# Reading a nanobody interface on ArsD

The target is an arsenic metallochaperone ArsD family protein from unclassified Theionarchaea, possibly one domain of it: MPVHIEIYEFRANTCCSSDSCCGPKSSTESEIMEALLRQEFGSNVDIKRKDLTTADELPPAVEEAIQEHGATIEPLTVVNGKLVAKGALPNLYEFMRIVQENLGG

The starting binder is a 112-residue nanobody: EVQLVESGGGLVQAGGSLRLSCVASGITVEDHVLAWYRQPPGNERDWVATIAGERIWYADSVKGRFTVSRDNAKNTLYLQMNSLEPEDTATYYCWDYNNDIWGQGTLVTVSS

Structure prediction before any mutation:
């Protein structure tokens, strides 16, 4: 059974200034992370990137995180229904460890 | 050029209501992630609410009392504030997440 990964984020847009965007450019980082995880785990992972503005249903942990911290807490990473990161993606080796733990489980 | 202009603040007694407006130019409010923040005197800005697409999120401290809406024809974001309490006293700001642009703010003072 593959490990199910969902990354909730706002769609990347044009930065409003050269020096600062209001949040991370999460769609670029999440695309790179998705590619790296698929290379490492192949069909053992099922990764979906979801747009917070259009997602029909959000996991309760995602709703709770947004209510607690506000709109800029993206990206939010959910692995097999459990929120494992908020505000930034896990780095690659942390993400690989999380995936391996869920494959063993 | 992106601009946000808040209005509707003032002095109100506890238990009262106010509606704040944020008139936008240079963007289409329907297409952007927009938020209300507030800064109580002598404190940091606190998140109040966010609207993105058809979704609206509220801070727990205002849920049930404050309501966000948009009027796309007037390119305006609203904050309806009911059951106001003295701790709601703050300068209220409209924020465009997409461009990282803030309005100049509108002061709300809630007296006991």
């Amino acid at each position: 059974m593959p490990v199910h990964i969902e990354i909730y984020e706002f769609r990347a847009n044009t930065c409003c200034s050269s020096d600062s965007c209001c949040g991370p450019k999460s769609s670029t980082e999440s695309e790179i992370m998705e590619a790296l995880l698929r290379q490492e785990f192949g069909s053992n992972v099922d990764i979906k990137r979801k747009d917070l503005t259009t997602a029909d249903e959000l996991p309760p942990a995602v709703e709770e995180a947004i209510q607690e911290h506000g709109a800029t807490i993206e990206p939010l990473t959910v692995v097999n229904g459990k929120l494992v990161a908020k505000g930034a993606l896990p780095n690659l080796y942390e993400f690989m460890r999380i995936v391996q733990e869920n494959l063993g489980g | 050029e992106v601009q946000l202009v808040e209005s509707g603040g003032g002095l109100v007694q506890a238990g009262g209501s106010l509606r704040l407006s944020c008139v936008a130019s240079g963007i289409t409010v329907e297409d952007h992630v927009l938020a209300w923040y507030r800064q109580p005197p002598g404190n940091e800005r606190d998140w109040v609410a966010t609207i993105a697409g058809e979704r609206i999120w509220y801070a727990d401290s205002v849920k049930g009392r404050f309501t966000v809406s948009r009027d796309n024809a007037k390119n305006t974001l609203y904050l309806q504030m009911n059951s106001l309490e003295p701790e709601d006293t703050a300068t209220y700001y409209c924020w465009d997440y997409n461009n990282d642009i803030w309005g100049q703010g509108t002061l709300v003072t809630v007296s006991s």

The site combines target loops around F10, T53 and A71–E74 with helical residues such as I66 and Q67. The nanobody meets it mainly through CDR2 and CDR3, helped by its own V33 and W47.

Nothing here is assayed: every structure and every effect on binding is a model's prediction. Swaps always refer to the binder, and numbering runs sequentially along each chain, without an antibody scheme.

## 1. Y58V and D100F

Problem: What is the predicted effect of Y58V with D100F on binding?

Solution: Neutral. In CDR2, Y58 only grazes target Q67, while V58 hydrogen-bonds to it through the backbone; binder D60 also bonds to Q67. In CDR3, F100 brushes target P24, where D100 had no steady partner. These additions bring no clear gain, so we keep the starting design.

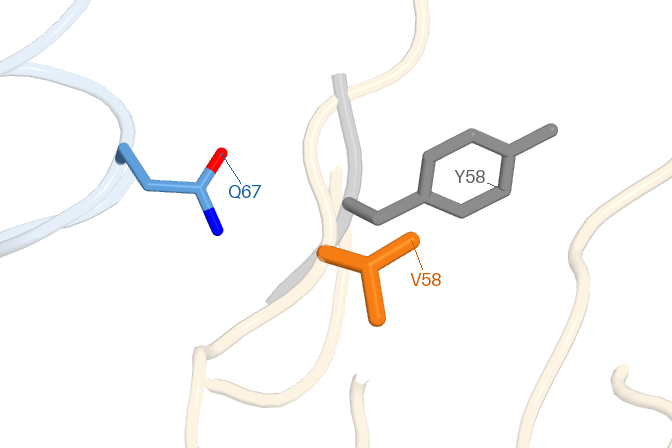
Y58V beside target Q67, with the old side chain gray, the new one orange and target residues blue. Dashes in these pictures mark polar contacts in a single prediction; only those that persist from model to model count as bonds in the text.

## 2. W57I and N99I

Problem: What consequence do W57I and N99I have for modelled binding?

Solution: It becomes weaker, and the mutant has no reliable pose. W57 in CDR2 rests against target I66, whereas N99 in CDR3 has no lasting contact. Losing the broad tryptophan ring is the likelier cause, though the swaps are not separated.

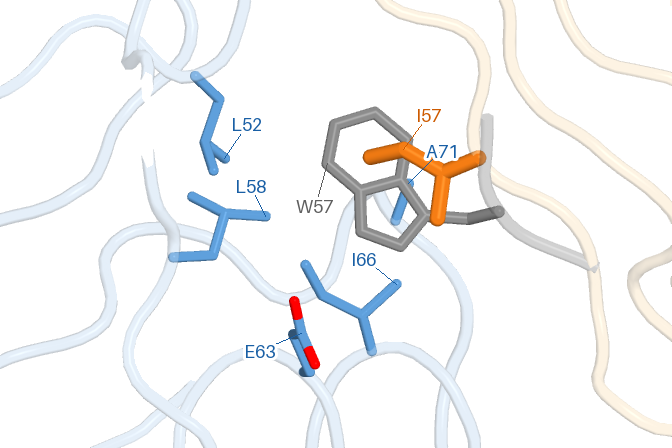
W57I with target L52, L58, E63, I66 and A71.

## 3. A52S and Y58I

Problem: Is the A52S, Y58I mutant predicted to be a poorer binder than the best design so far?

Solution: No, a better one. In CDR2, A52 merely brushes target F10 and T53; serine adds a small hydroxyl and both packs against and hydrogen-bonds to T53. I58 grazes target Q67 as tyrosine did, and binder W57 gains target A71. The new bond plausibly helps, and both swaps are carried forward.

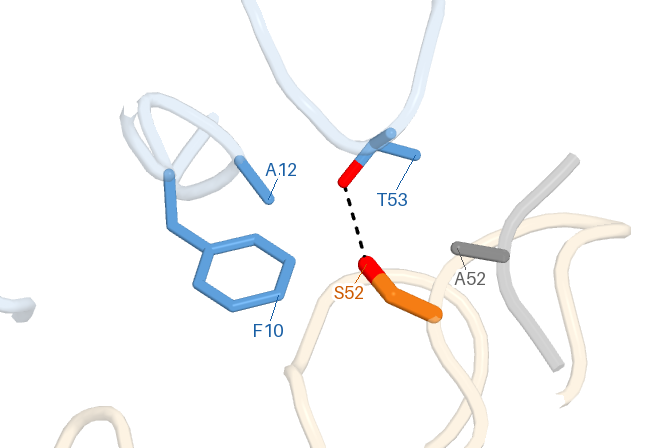
A52S with target F10, A12 and T53.

## 4. A59K and Y97M

Problem: Would A59K with Y97M strengthen the predicted grip?

Solution: No, it weakens it greatly, leaving no dependable pose. A59 in CDR2 hardly reaches target Q67, but Y97 in CDR3 lies against target F10, P24, T72 and E74 and hydrogen-bonds to E74. Methionine cannot donate that bond, which may explain the loss.

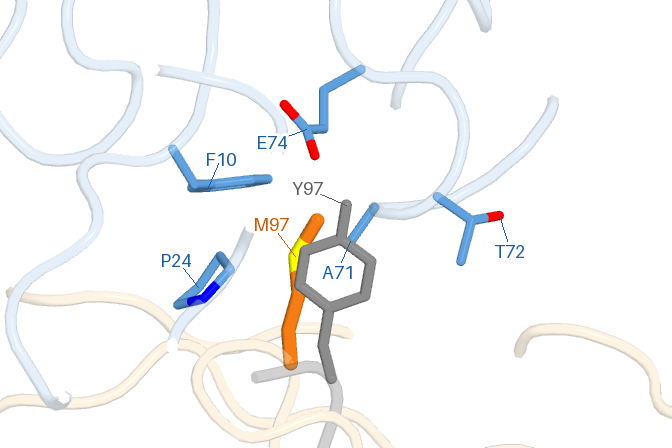
Y97M with target F10, P24, A71, T72 and E74.

## 5. D31P and S52T

Problem: What is the computed effect of D31P with S52T?

Solution: Negative. T52 packs against target F10 and T53 but loses serine's hydrogen bond to T53; perhaps the extra methyl misaligns the hydroxyl. In CDR1, proline gives up D31's light touch on target N13 and T14. Either could contribute.

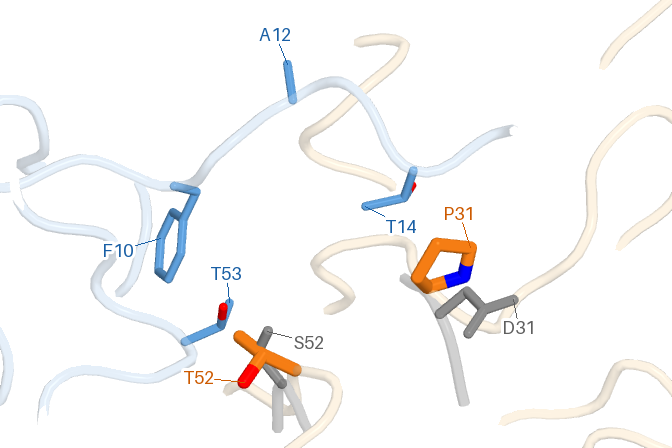
S52T and D31P with target F10, A12, T14 and T53.

## 6. V33F and I58Q

Problem: What do V33F and I58Q do to predicted binding?

Solution: It becomes much weaker, with no trustworthy pose. V33 in CDR1 sits against target F10, where a phenyl ring may not fit. I58 only skims target Q67, making crowding at binder position 33 the more natural suspect.

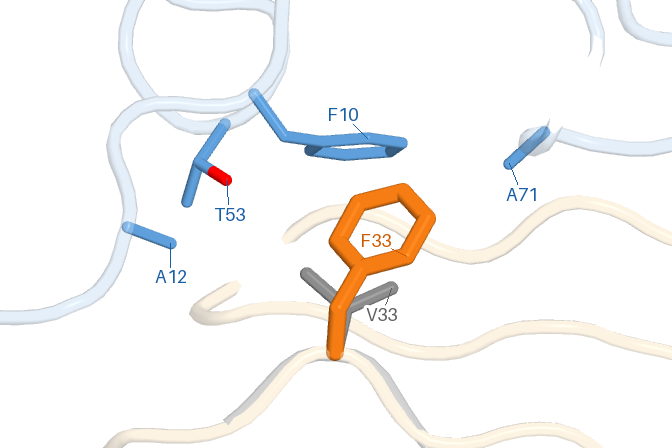
V33F laid onto the earlier design's pose, with target F10, A12, T53 and A71.

## 7. T50I and N98S

Problem: Is the T50I, N98S mutant expected to bind more poorly than the best design so far?

Solution: No, it is expected to bind better. In CDR2, I50 extends threonine's packing from target A71 to G70 as well, a small nonpolar patch that should suit isoleucine. In CDR3, N98 brushes target C22–P24, and serine only C22. Binder W47 and D60 gain backbone-mediated hydrogen bonds with target Q67, and binder R55 meets target T53. We keep both swaps.

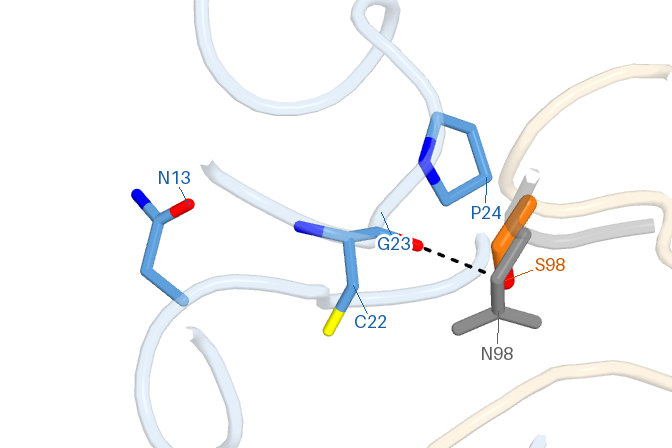
N98S with target N13, C22, G23 and P24.

## 8. D31N and R55I

Problem: Would D31N with R55I tighten the modelled grip?

Solution: No, it loosens it sharply, and the pose becomes uncertain. D31 has no steady partner here. R55 in CDR2 packs against target T53 and hydrogen-bonds to the backbone of target L52 and A55. Isoleucine has neither arginine's reach nor its donors, probably the larger loss.

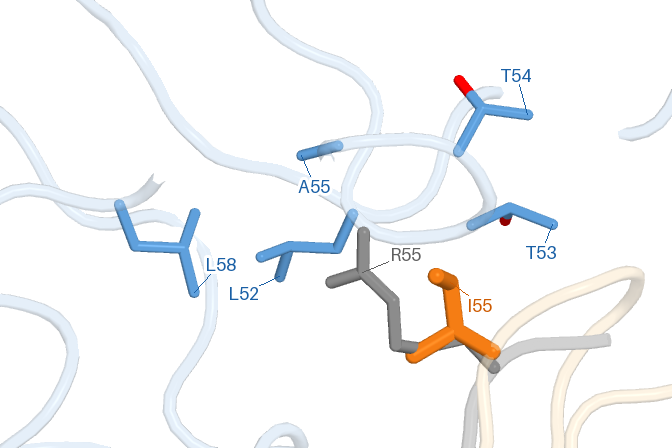
R55I with target L52, T53, T54, A55 and L58.

## 9. Y97K and S98N

Problem: How do Y97K and S98N affect predicted binding?

Solution: Positively. Lysine replaces tyrosine's hydrogen bond to target E74 with a salt bridge, still packs against target F10 and E74, and trades target T72 for A71. The restored N98 grazes target A12 and N13 instead of C22. Binder W57 gains a bond to target E63 but leaves target L52, binder R55 shifts its packing from target T53 to L58, and binder W47 loses its bond to target Q67. Charge pairing is a plausible reason for the gain, and both swaps stay.

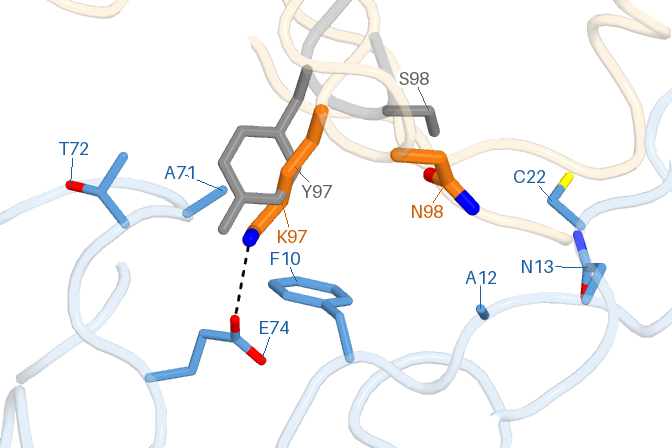
Y97K and S98N with target F10, A12, N13, C22, A71, T72 and E74.

## 10. V33P and S52Y

Problem: What consequence do V33P and S52Y have for computed binding?

Solution: It becomes far weaker, with no convincing pose. Proline may distort the backbone where V33 meets target F10, and tyrosine is probably too large to reproduce serine's bond to target T53. We cannot divide the blame.

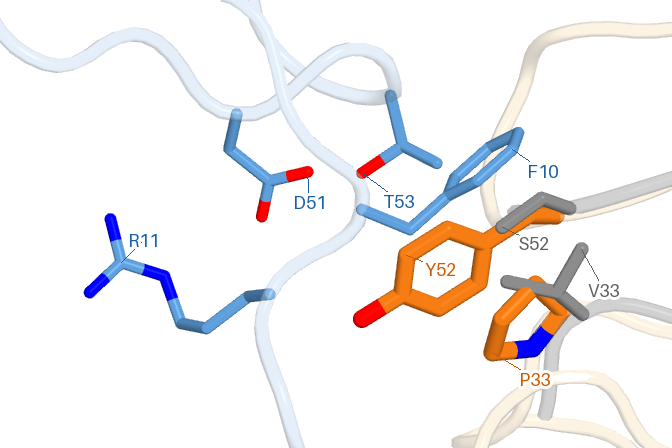
S52Y and V33P with target F10, R11, D51 and T53.

## 11. D31N and W95T

Problem: Is the D31N, W95T mutant a poorer predicted binder than the best design so far?

Solution: Yes, much poorer. W95 in CDR3 lies against target T72, and the small threonine holds no steady contact. N31 stays peripheral, brushing target T53 as well as N13. Binder R55 and W57 lose bonds to target L52 and E63, suggesting that the missing ring unsettles the wider interface.

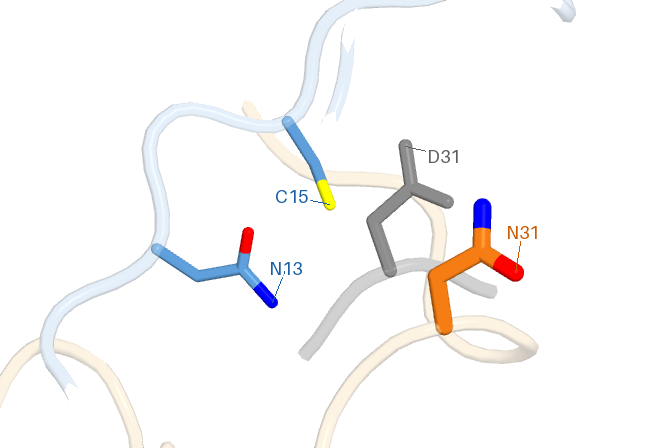
D31N with target N13 and C15.

## 12. I27N and W57M

Problem: Would I27N with W57M strengthen the expected grip?

Solution: No, it weakens it greatly. Methionine keeps W57's packing against target F10 and I66 but lacks the ring NH, and the bond to target E63 goes. Binder position 27 in CDR1 has no steady contact either way, though it could shape its loop. Together with W57I, this suggests that hydrophobicity alone is insufficient at binder position 57.

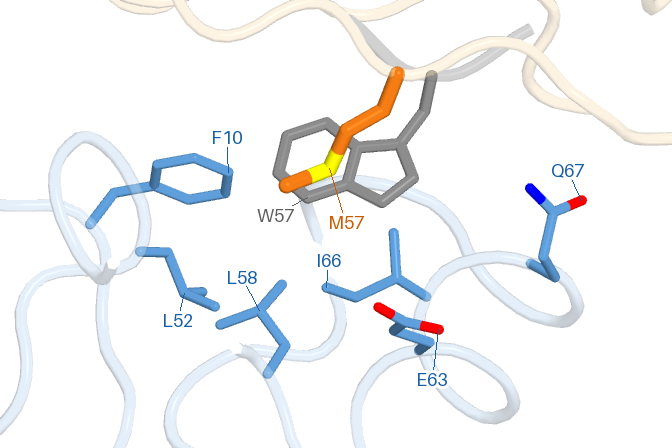
W57M with target F10, L52, L58, E63, I66 and Q67.

## 13. G26Y and G53L

Problem: What is the modelled effect of G26Y with G53L?

Solution: Negative. In CDR1, Y26 loses glycine's faint contact with target C16 and S17. In CDR2, L53 still only grazes target T53, but its neighbours rearrange. Binder S52 switches its bond to the backbone of T53, binder E54 engages target T53 and T54, and binder R55 releases target L52. Glycine may permit a better loop shape.

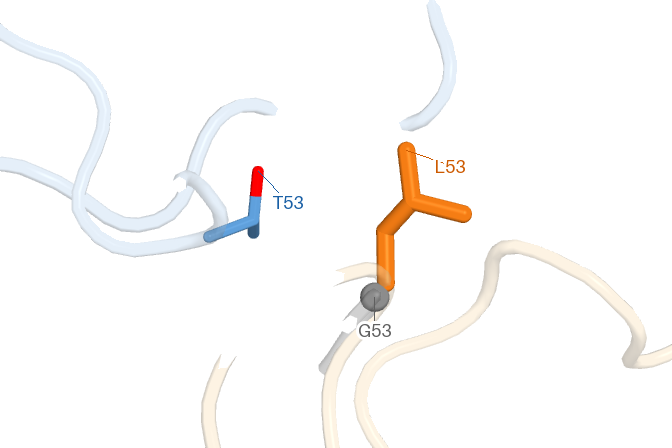
G53L beside target T53.

## 14. I50V and I58L

Problem: What follows for predicted binding from I50V and I58L?

Solution: It becomes weaker. The shorter V50 packs against target A71 and T72, leaving G70. L58 loses the backbone hydrogen bond that I58 now makes with target Q67. Binder Y37 and W47 gain bonds to target T72 and Q67, but binder W57 loses target E63. Even conservative swaps seem able to shift the fit.

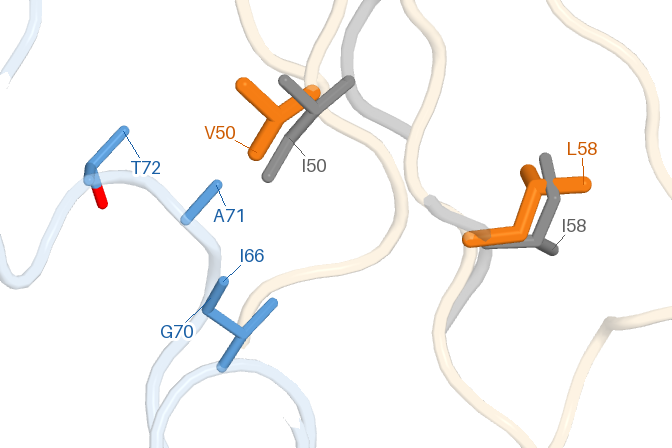
I50V and I58L with target I66, G70, A71 and T72.

## 15. I27L and I50D

Problem: Does the I27L, I50D mutant bind more poorly than the best design so far in the model?

Solution: Yes, its predicted binding is poorer. D50 keeps target A71 and bonds to its backbone, but loses target G70. Putting a charge against this nonpolar patch may cost more than the bond repays. L27, like I27, has no steady partner.

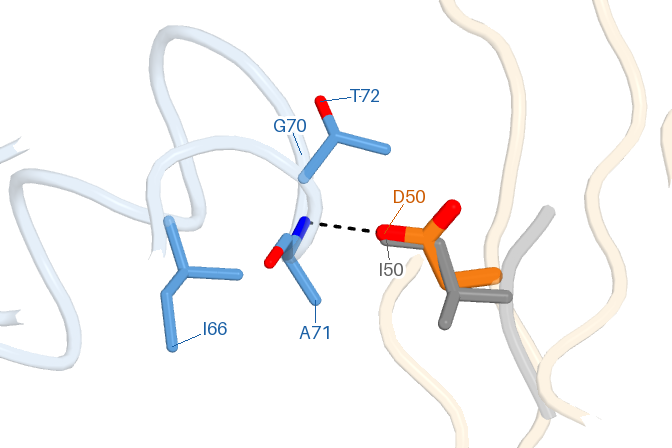
I50D with target I66, G70, A71 and T72.

## 16. I50V and S52E

Problem: Would I50V with S52E improve the computed grip?

Solution: No, it weakens it severely, and no reliable pose emerges. Valine shortens the side chain facing target G70 and A71, but mutant 14 held a pose with it. Suspicion therefore falls on glutamate, long and charged where serine fits against target T53.

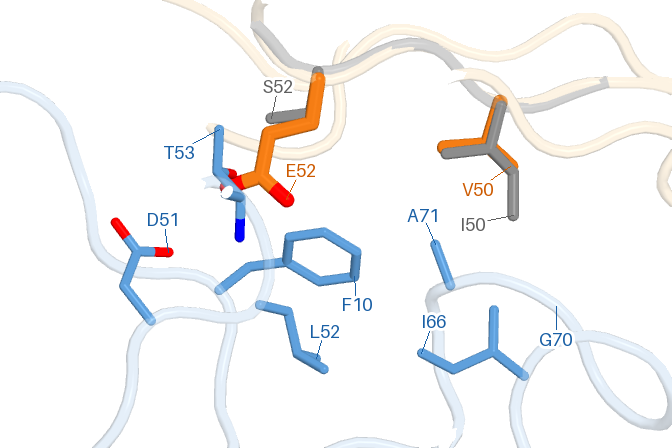
S52E and I50V laid onto the earlier design's pose, with target F10, D51, L52, T53, I66, G70 and A71.

## 17. I50V and K97L

Problem: What is the expected effect of I50V with K97L?

Solution: Negative, and strongly so, with the pose again in doubt. Beyond the trimming at binder position 50, leucine removes K97's salt bridge to target E74. Like methionine earlier, it could pack against target F10 but offers the carboxylate no partner, a likely shared weakness.

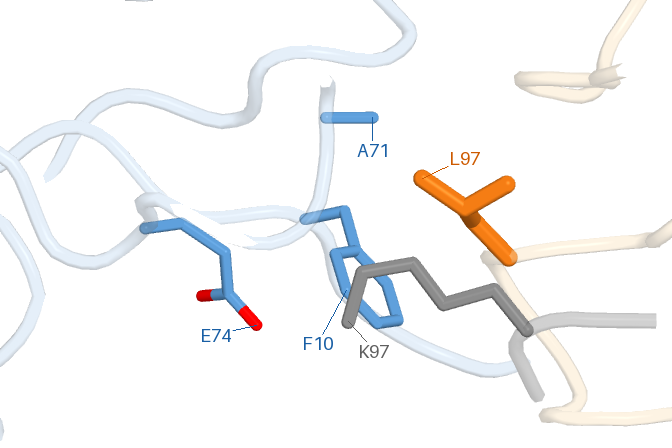
K97L with target F10, A71 and E74.

## 18. T28S and G53D

Problem: What consequence do T28S and G53D have for predicted binding?

Solution: It becomes much weaker. Binder position 28 in CDR1 stays without a steady contact, and D53 only skims target T53, as glycine did. Next door, however, binder S52 loses its bond to T53, while bonding around target Q67 rearranges. A disturbed CDR2 is plausible, but the contacts do not explain the size of the drop.

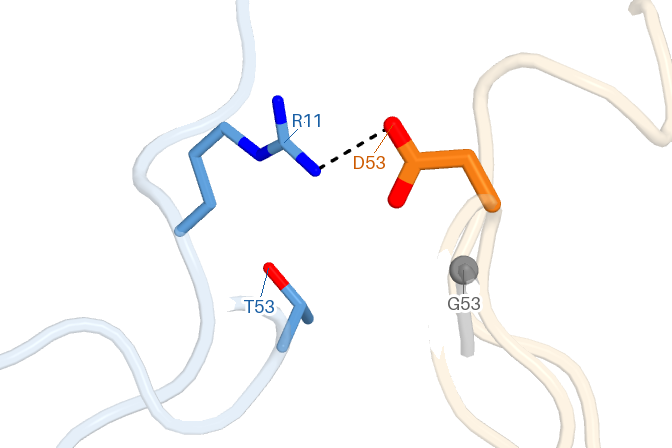
G53D with target R11 and T53.

## 19. G53A and R55L

Problem: Is the G53A, R55L mutant predicted to bind more poorly than the best design so far?

Solution: Yes, far more poorly, and without a credible pose. R55 bonds to the backbone of target L52, A55 and D56 and lies against target L58. Leucine cannot supply those bonds, and alanine may also constrain the loop beside target T53.

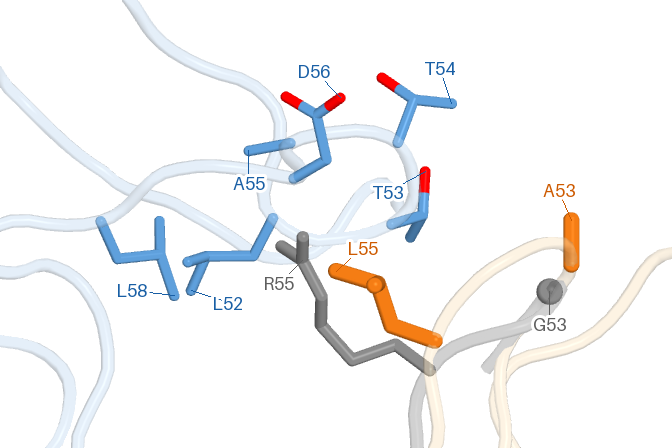
R55L and G53A with target L52, T53, T54, A55, D56 and L58.

## What the target asks of a binder

The best design overall is mutant 9, carrying T50I, A52S, Y58I and Y97K, with N98 restored. It is predicted to bind far better than the start, through a confidently modelled interface: EVQLVESGGGLVQAGGSLRLSCVASGITVEDHVLAWYRQPPGNERDWVAIISGERIWIADSVKGRFTVSRDNAKNTLYLQMNSLEPEDTATYYCWDKNNDIWGQGTLVTVSS

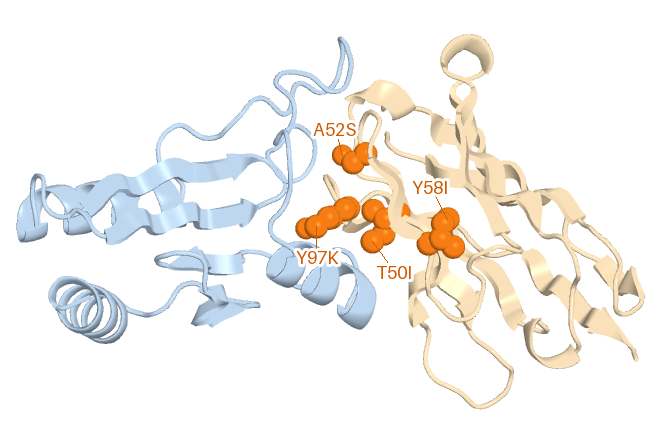
The whole final complex, with the target pale blue, the binder pale orange and side chains that differ from the start as orange spheres.

Because swaps come in pairs, each preference is an inference. In CDR2, the predictions favor nonpolar I50 against target G70 and A71, a small hydroxyl at binder position 52 for target T53, and glycine next to it. They favor R55 donating hydrogen bonds to the backbone of target L52, A55 and D56, and W57 covering target F10 and I66 while bonding to E63. Binder W47, D60 and the backbone of I58 hold target Q67.

Elsewhere, they favor compact V33 against target F10, broad W95 against target T72, and a donor at binder position 97 for target E74, best as positively charged lysine.

On the binder, they disfavor enlarging positions 33, 52 or 53, putting proline at 33, shortening or charging 50, shrinking either tryptophan at 57 or 95, and placing purely hydrophobic side chains at 55 or 97.